The starting design was a helical minibinder of 82 residues, and its target was a cupin domain-containing protein from the Terrabacteria group.

Target: MSAYKVVNLMEIENSVGDRAPGLEGRMARKHLESRDLGVSHWRYTPNFRAPASHRHGEQEEAYIVVSGSGRVRLGDEIVDLHLWDVVRVAPEVVRGFESGPDGLELIAVGGPRPEEGDGELADDPWPEQD

Starting binder: QDEALEDILSDLKNIAEKYKDDGIDLKQFIEDIKYVQKKIREVFKNKTDDERDDFFDELYDRFEDNSFLPRFLVIIKYIILQ

Here is the predicted structure of the unmutated complex.
């Protein structure tokens, strides 16, 4: 493993392709040759809710809004997201994202995890809002 | 090896048929798919990142005509490989 590696996220192929319209994802871990850090870029088209929420066993994550706006569900709460907001999420907290009228772009950063990964889909519905 | 892939494909085929239309019981779907996620993670214990990507590409090719399942496979790939 090299002491450092530089990649351009936009030169990484969209790993989603046509399989999930409304979503792009670019995963950098393997290109960075990173042992301990996950890094990815995600783009949501306007007014789009990700098809599922998820959680982890051990991996702490943070999400940085780098374009647009949206919302995140965090367990039973919904929080508005604005450009340059950063959200840190403990592994067990169910999180899911929804883009605003101008779309949403996120950088996701993950900490250490088991080698095989520990993420799983969550069946918790988005909280109703009043 | 190939046997593990075929076992996972069989499970996914059954899930795809069970949830092919109608208002989907998302809770039940997620419960069914969690078992498959566990099998995938077990297969991945001895695989490189490139081999893991190839595995997901094979899954996508087998289900590209299904309108429901592939978008969840994309999310599963992310949350396992992040």
């Amino acid at each position: 493993m090299s002491a450092y590696k530089v990649v351009n996220l936009m030169e990484i192929e969209n790993s989603v392709g046509d399989r999930a319209p409304g979503l792009e994802g670019r995963m950098a871990r393997k290109h960075l040759e990173s042992r301990d850090l996950g890094v990815s870029h995600w783009r949501y088209t306007p007014n789009f809710r990700a098809p599922a929420s998820h959680r982890h066993g051990e991996q702490e994550e943070a999400y940085i809004v780098v374009s647009g706006s949206g919302r995140v569900r965090l367990g039973d709460e919904i929080v508005d997201l604005h450009l340059w907001d950063v959200v840190r999420v403990a592994p067990e907290v169910v999180r899911g994202f929804e883009s605003g009228p101008d779309g949403l772009e996120l950088i996701a950063v993950g900490g250490p995890r088991p080698e095989e990964g520990d993420g799983e889909l969550a069946d918790d519905p988005w909280p109703e809002q009043d | 090896q190939d046997e593990a892939l075929e076992d996972i494909l069989s499970d996914l085929k059954n899930i795809a048929e069970k949830y092919k239309d109608d208002g989907i019981d998302l809770k039940q779907f997620i419960e069914d798919i969690k078992y498959v996620q566990k099998k995938i993670r077990e297969v991945f214990k001895n695989k490189t990142d490139d081999e893991r990507d190839d595995f997901f590409d094979e899954l996508y090719d087998r289900f590209e005509d299904n309108s429901f399942l592939p978008r969840f496979l994309v999310i599963i790939k992310y949350i396992i490989l992040q």

Binder helix 2 lay along the target loop and strand spanning E116 to D123, while helix 3 offered acidic side chains to target K30 and R19. Helix 4 packed against target P51, L121 and W42, and the terminal Q82 hydrogen-bonded to target S40 and its neighbours. All structures and outcomes here came from prediction, with nothing measured in an assay. Each trial changed the binder and was compared with the baseline, the best design up to then.

## Trial 1

Y60Q, P70Y and Q82W scored far below the baseline. The tryptophan packed widely around target V39 and E61 but lost glutamine's hydrogen bond to target S40, while binder I30 left target L121. Added bulk may have suited this polar site poorly, though the other changes could share the blame.

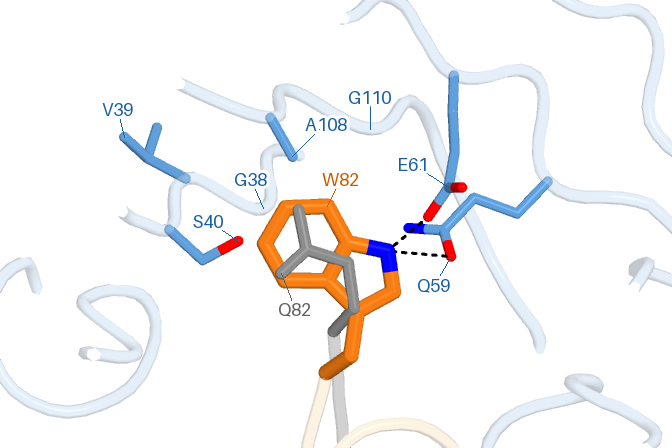
Q82W near target S40, Q59 and E61, with old side chains gray, new ones orange and target residues blue. Here and below, any dashes link polar atoms that lie close in one sampled model; some don't hold up in repeat predictions, and the text doesn't count them.

## Trial 2

With D53E, Y60G and R71E, computed binding fell sharply, and the model could not place the binder reliably. The original residues had engaged target K30, R19 and P51, respectively. Glycine removes a packing surface and tends to destabilize helices, which may have contributed.

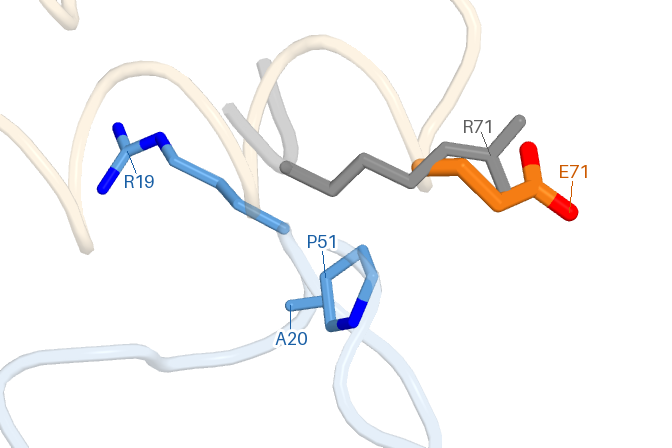
R71E laid onto the earlier pose, beside target R19, A20 and P51.

## Trial 3

Y78H and Q82N were together predicted to be neutral. Histidine kept the packing on target W42 and hydrogen-bonded to target S15 instead of E61. Asparagine kept the bond to target S40 and picked up E61, possibly compensating.

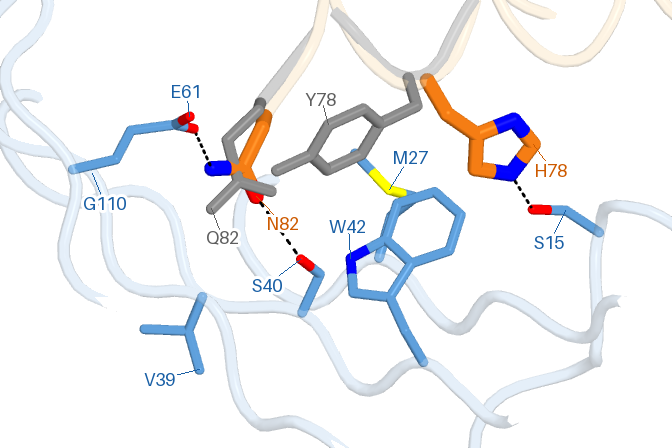
Q82N and Y78H with target S15, S40, W42 and E61.

## Trial 4

L26Y, I76H and Y78H came out behind in the prediction. Binder H78 behaved much as before and Y26 reached target P51, but binder positions 75 and 76 both lost their packing on target L121. A polar histidine plausibly made a poor partner for that leucine.

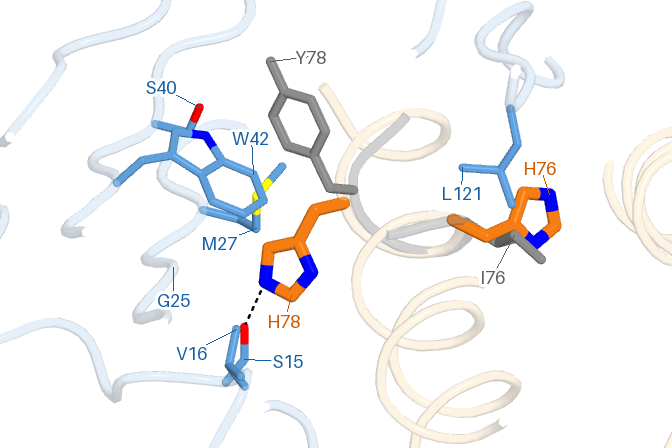
Y78H and I76H with target S15, W42 and L121.

## Trial 5

E64K and Y78K scored above the baseline, and both were carried forward. Position 64, in a binder loop, made no lasting contact either way. K78 still packed on target W42 but lost tyrosine's hydrogen bond to target E61. A positive charge near that glutamate might have helped, although no salt bridge appeared and the contacts left the gain unexplained.

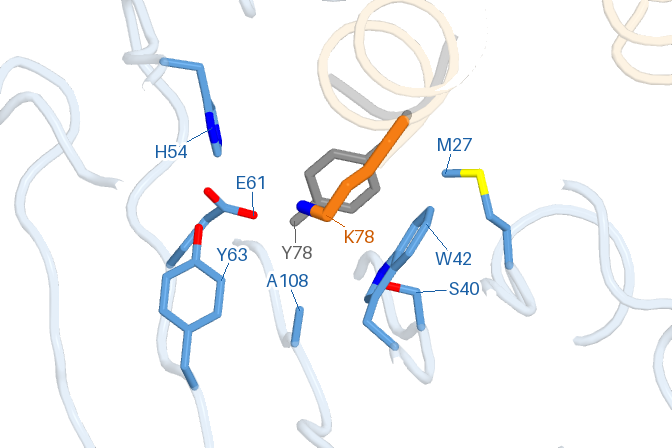
Y78K among target W42, H54 and E61.

## Trial 6

I79V and Q82H left computed binding about level. The smaller valine lost target L121 but kept H54, G119 and E120. Histidine preserved the hydrogen bond to target S40 and added one to E61, suggesting that this site could accept another compact polar group.

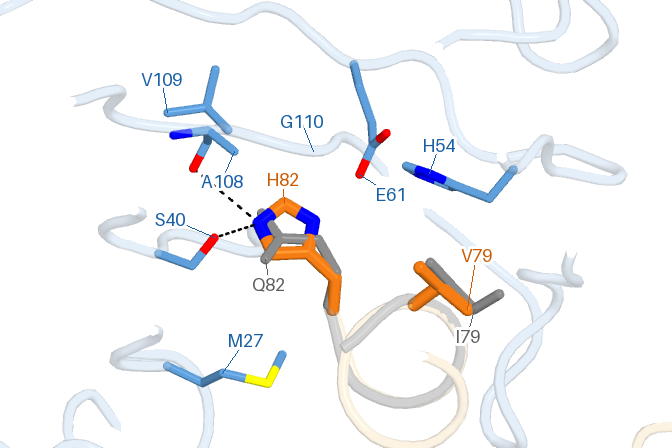
Q82H and I79V with target S40, H54 and E61.

## Trial 7

Q37R and I76V made the design much less likely to bind, by the model. In helix 2, arginine hydrogen-bonded to the target backbone at G119, whereas glutamine had bonded to and packed on L121. Binder V76 still touched that leucine, so the lost glutamine contacts were a plausible cause.

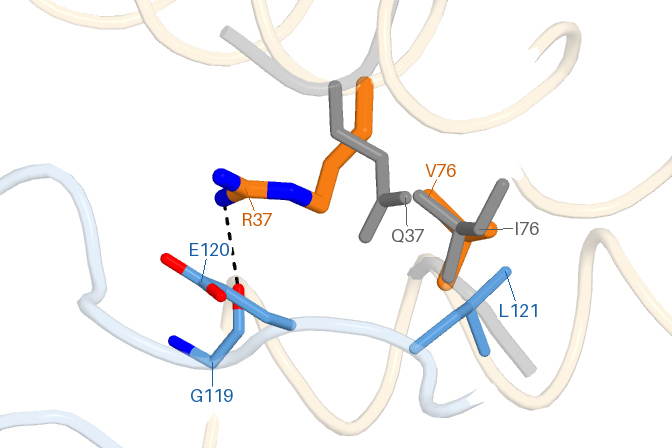
Q37R and I76V against target G119, E120 and L121.

## Trial 8

D53W, K77I and Q82R were predicted to be strongly deleterious. Tryptophan gave up the salt bridge to target K30, and binder I77 found no partner. R82 paired with target E61 but lost the hydrogen bonds to S40, G38 and A108, perhaps being too long to fit as glutamine had.

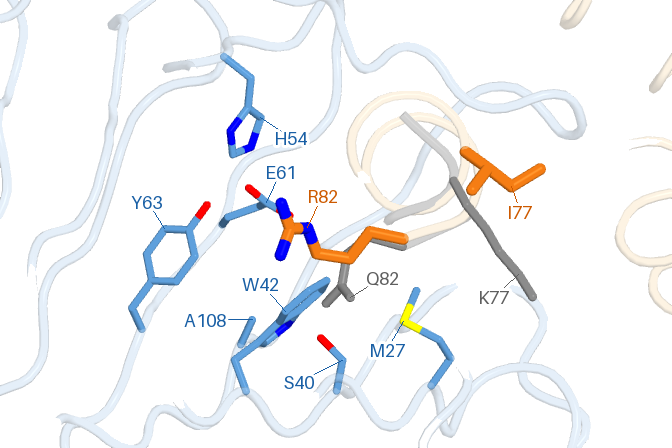
Q82R and K77I with target M27, S40 and E61.

## Trial 9

R52Y, P70E and Q82H fell far behind in the prediction, leaving no dependable pose. Histidine had been tolerated in trial 6, which pointed toward the other changes. Binder R52 had formed a salt bridge with target E115, and P70 had packed on target R19.

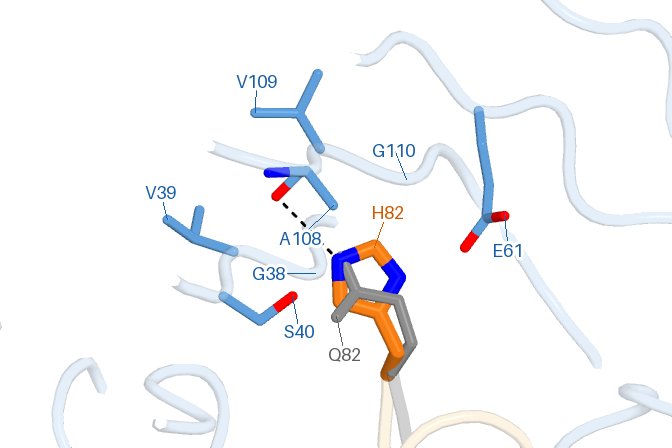
Q82H with target G38, S40 and E61.

## Trial 10

Computed binding went down steeply with I30V, R52Y and F72M. Valine lost target L121 and A122, while methionine maintained packing on target P51. Tyrosine made no stable contact, and being uncharged could not replace arginine's salt bridge to target E115.

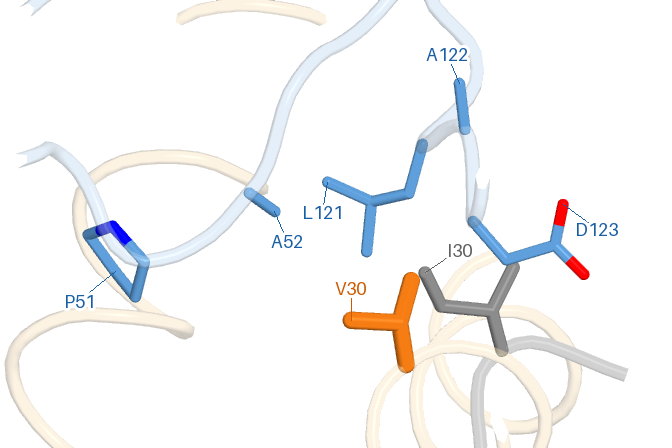
I30V beside target L121, A122 and D123.

## Trial 11

I33F, R71K and K77Y scored below the baseline. Phenylalanine gained packing on target L121, but binder I79 lost its own. Lysine kept target A20 without reaching P51, and tyrosine found no partner. One new hydrophobic contact may simply have displaced another.

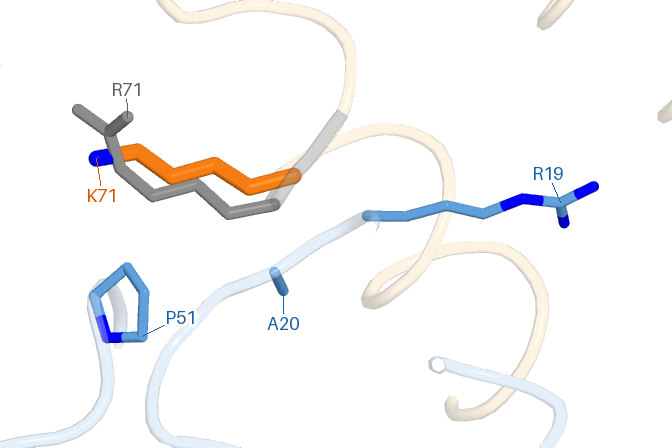
R71K beside target R19, A20 and P51.

## Trial 12

I76L and I80T proved neutral in the prediction. Leucine packed on target L121 as isoleucine had, consistent with their similar size and hydrophobicity. Threonine, like its predecessor, only grazed the target loop around G117.

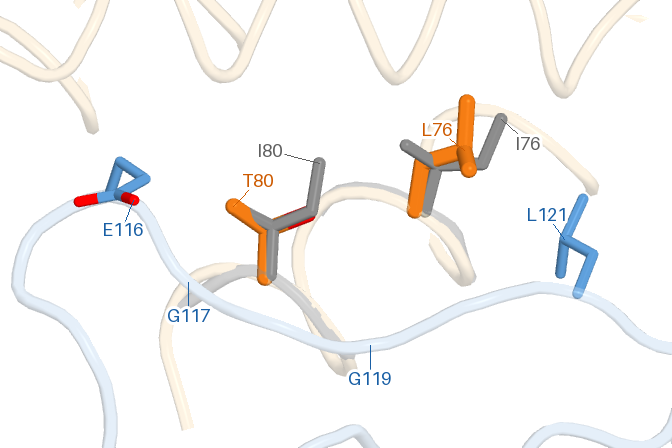
I80T and I76L with target E116, G117, G119 and L121.

## Trial 13

Q37L, P70A and L81R were predicted to be deleterious. Alanine still packed on target R19, but the leucine side chain could not form glutamine's hydrogen bond to the backbone of target L121. Binder R81 also brought positive charge near target R113, a possible repulsion.

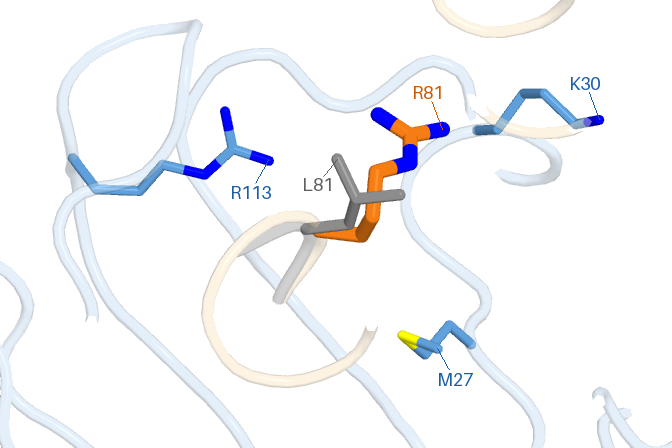
L81R with target M27, K30 and R113.

## Trial 14

With D61E, I80L and L81M, computed binding went up, and all three joined the baseline. L80 packed on target G117 and G119, which isoleucine had only brushed; glycines leave backbone exposed for such close contact. Binder M81 kept the backbone bond to target R113, and binder E61 had no regular partner. Binder R41 also gained a salt bridge to target E116. The tighter hold on this loop may explain the gain, though no change was tested alone.

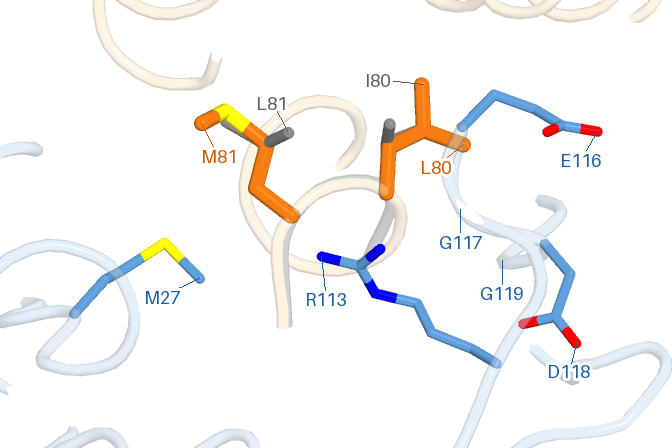
I80L and L81M with target R113, E116, G117 and G119.

## Trial 15

Y60M and I79L came out behind in the prediction. Methionine kept target R19 and added V16, while leucine retained all of isoleucine's partners. The cause was unclear from these contacts, although binder Q37 lost its bond to target L121.

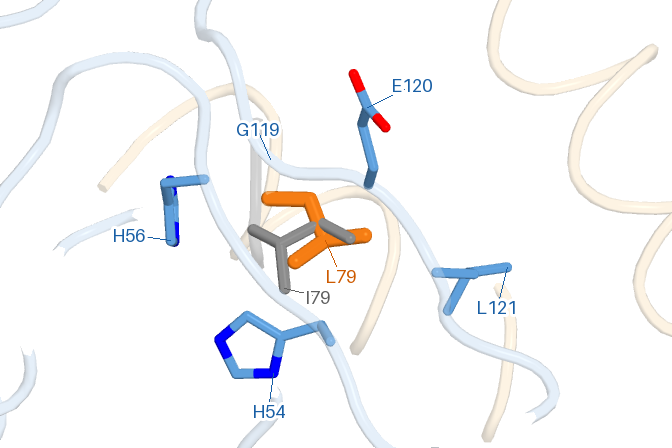
I79L among target H54, G119, E120 and L121.

## Trial 16

F72H, I79L and Q82N scored far below the baseline. Histidine lost phenylalanine's packing on target P51 and A52, a nonpolar patch that probably suited it poorly. Binder L79 kept its contacts, but N82, though still bonded to target S40, lost much of glutamine's network.

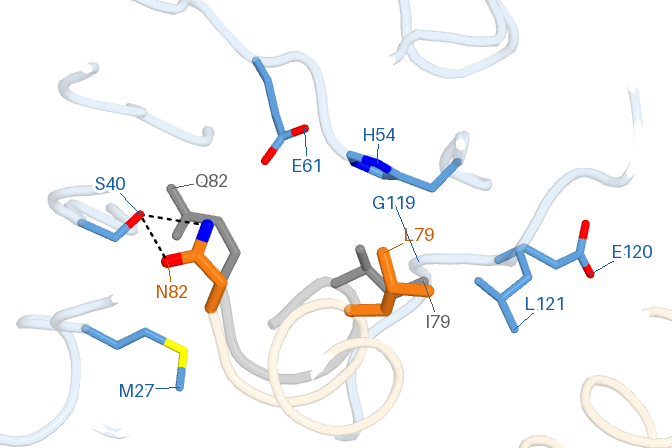
Q82N and I79L with target S40, H54, E61 and L121.

## Trial 17

P70E and K77L left the design far less likely to bind, by the model, and the pose shifted. Glutamate lost proline's packing on target R19 and formed no salt bridge in return. Binder K77 had hardly contacted the target, so any cost of replacing it was probably indirect.

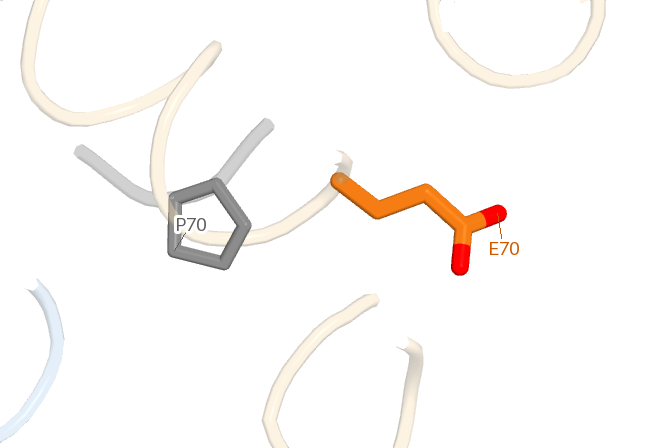
P70E, with the old binder laid onto the new pose and no target residue near enough to draw.

## Trial 18

L26F and R41F lowered computed binding. Binder F26 reached target D123, but F41 lost arginine's salt bridge to target E116 and its hydrogen bond to G117. An aromatic ring was probably a poor match for this acidic loop.

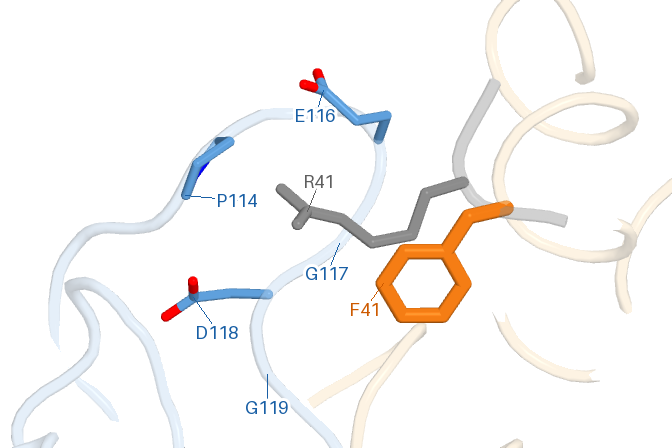
R41F beside target E116, G117 and D118.

## What the target wanted

The best design came from trial 14 and carried D61E, E64K, Y78K, I80L and L81M. It scored above the start, with a confidently predicted interface.

Final binder: QDEALEDILSDLKNIAEKYKDDGIDLKQFIEDIKYVQKKIREVFKNKTDDERDDFFDELYERFKDNSFLPRFLVIIKKILMQ

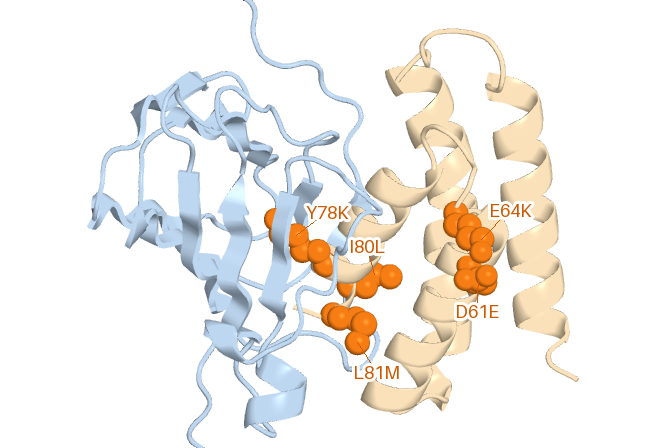
The final complex, with the target pale blue, the binder pale orange and changed side chains as orange spheres.

Because changes came in groups, these preferences are inferences. The predictions favored hydrophobic binder residues at 30, 75, 76 and 79 around target L121, phenylalanine at 72 on target P51, and leucine at 80 against the glycines of the target loop. Around that core, they favored binder Q37 bonding to the target backbone, R41 and R52 facing target E116 and E115, and aspartates at 50 and 53 facing target K30. Lysine suited binder position 78 beside target W42, and glutamine suited 82 beside target S40, where histidine or asparagine was sometimes tolerated.

The predictions argued against tryptophan or arginine at binder position 82, histidine at 72 or 76, and aromatic replacements for the salt-bridging residues. Every design that replaced binder Y60, P70, R71 or K77 also scored lower, so these were best left in place.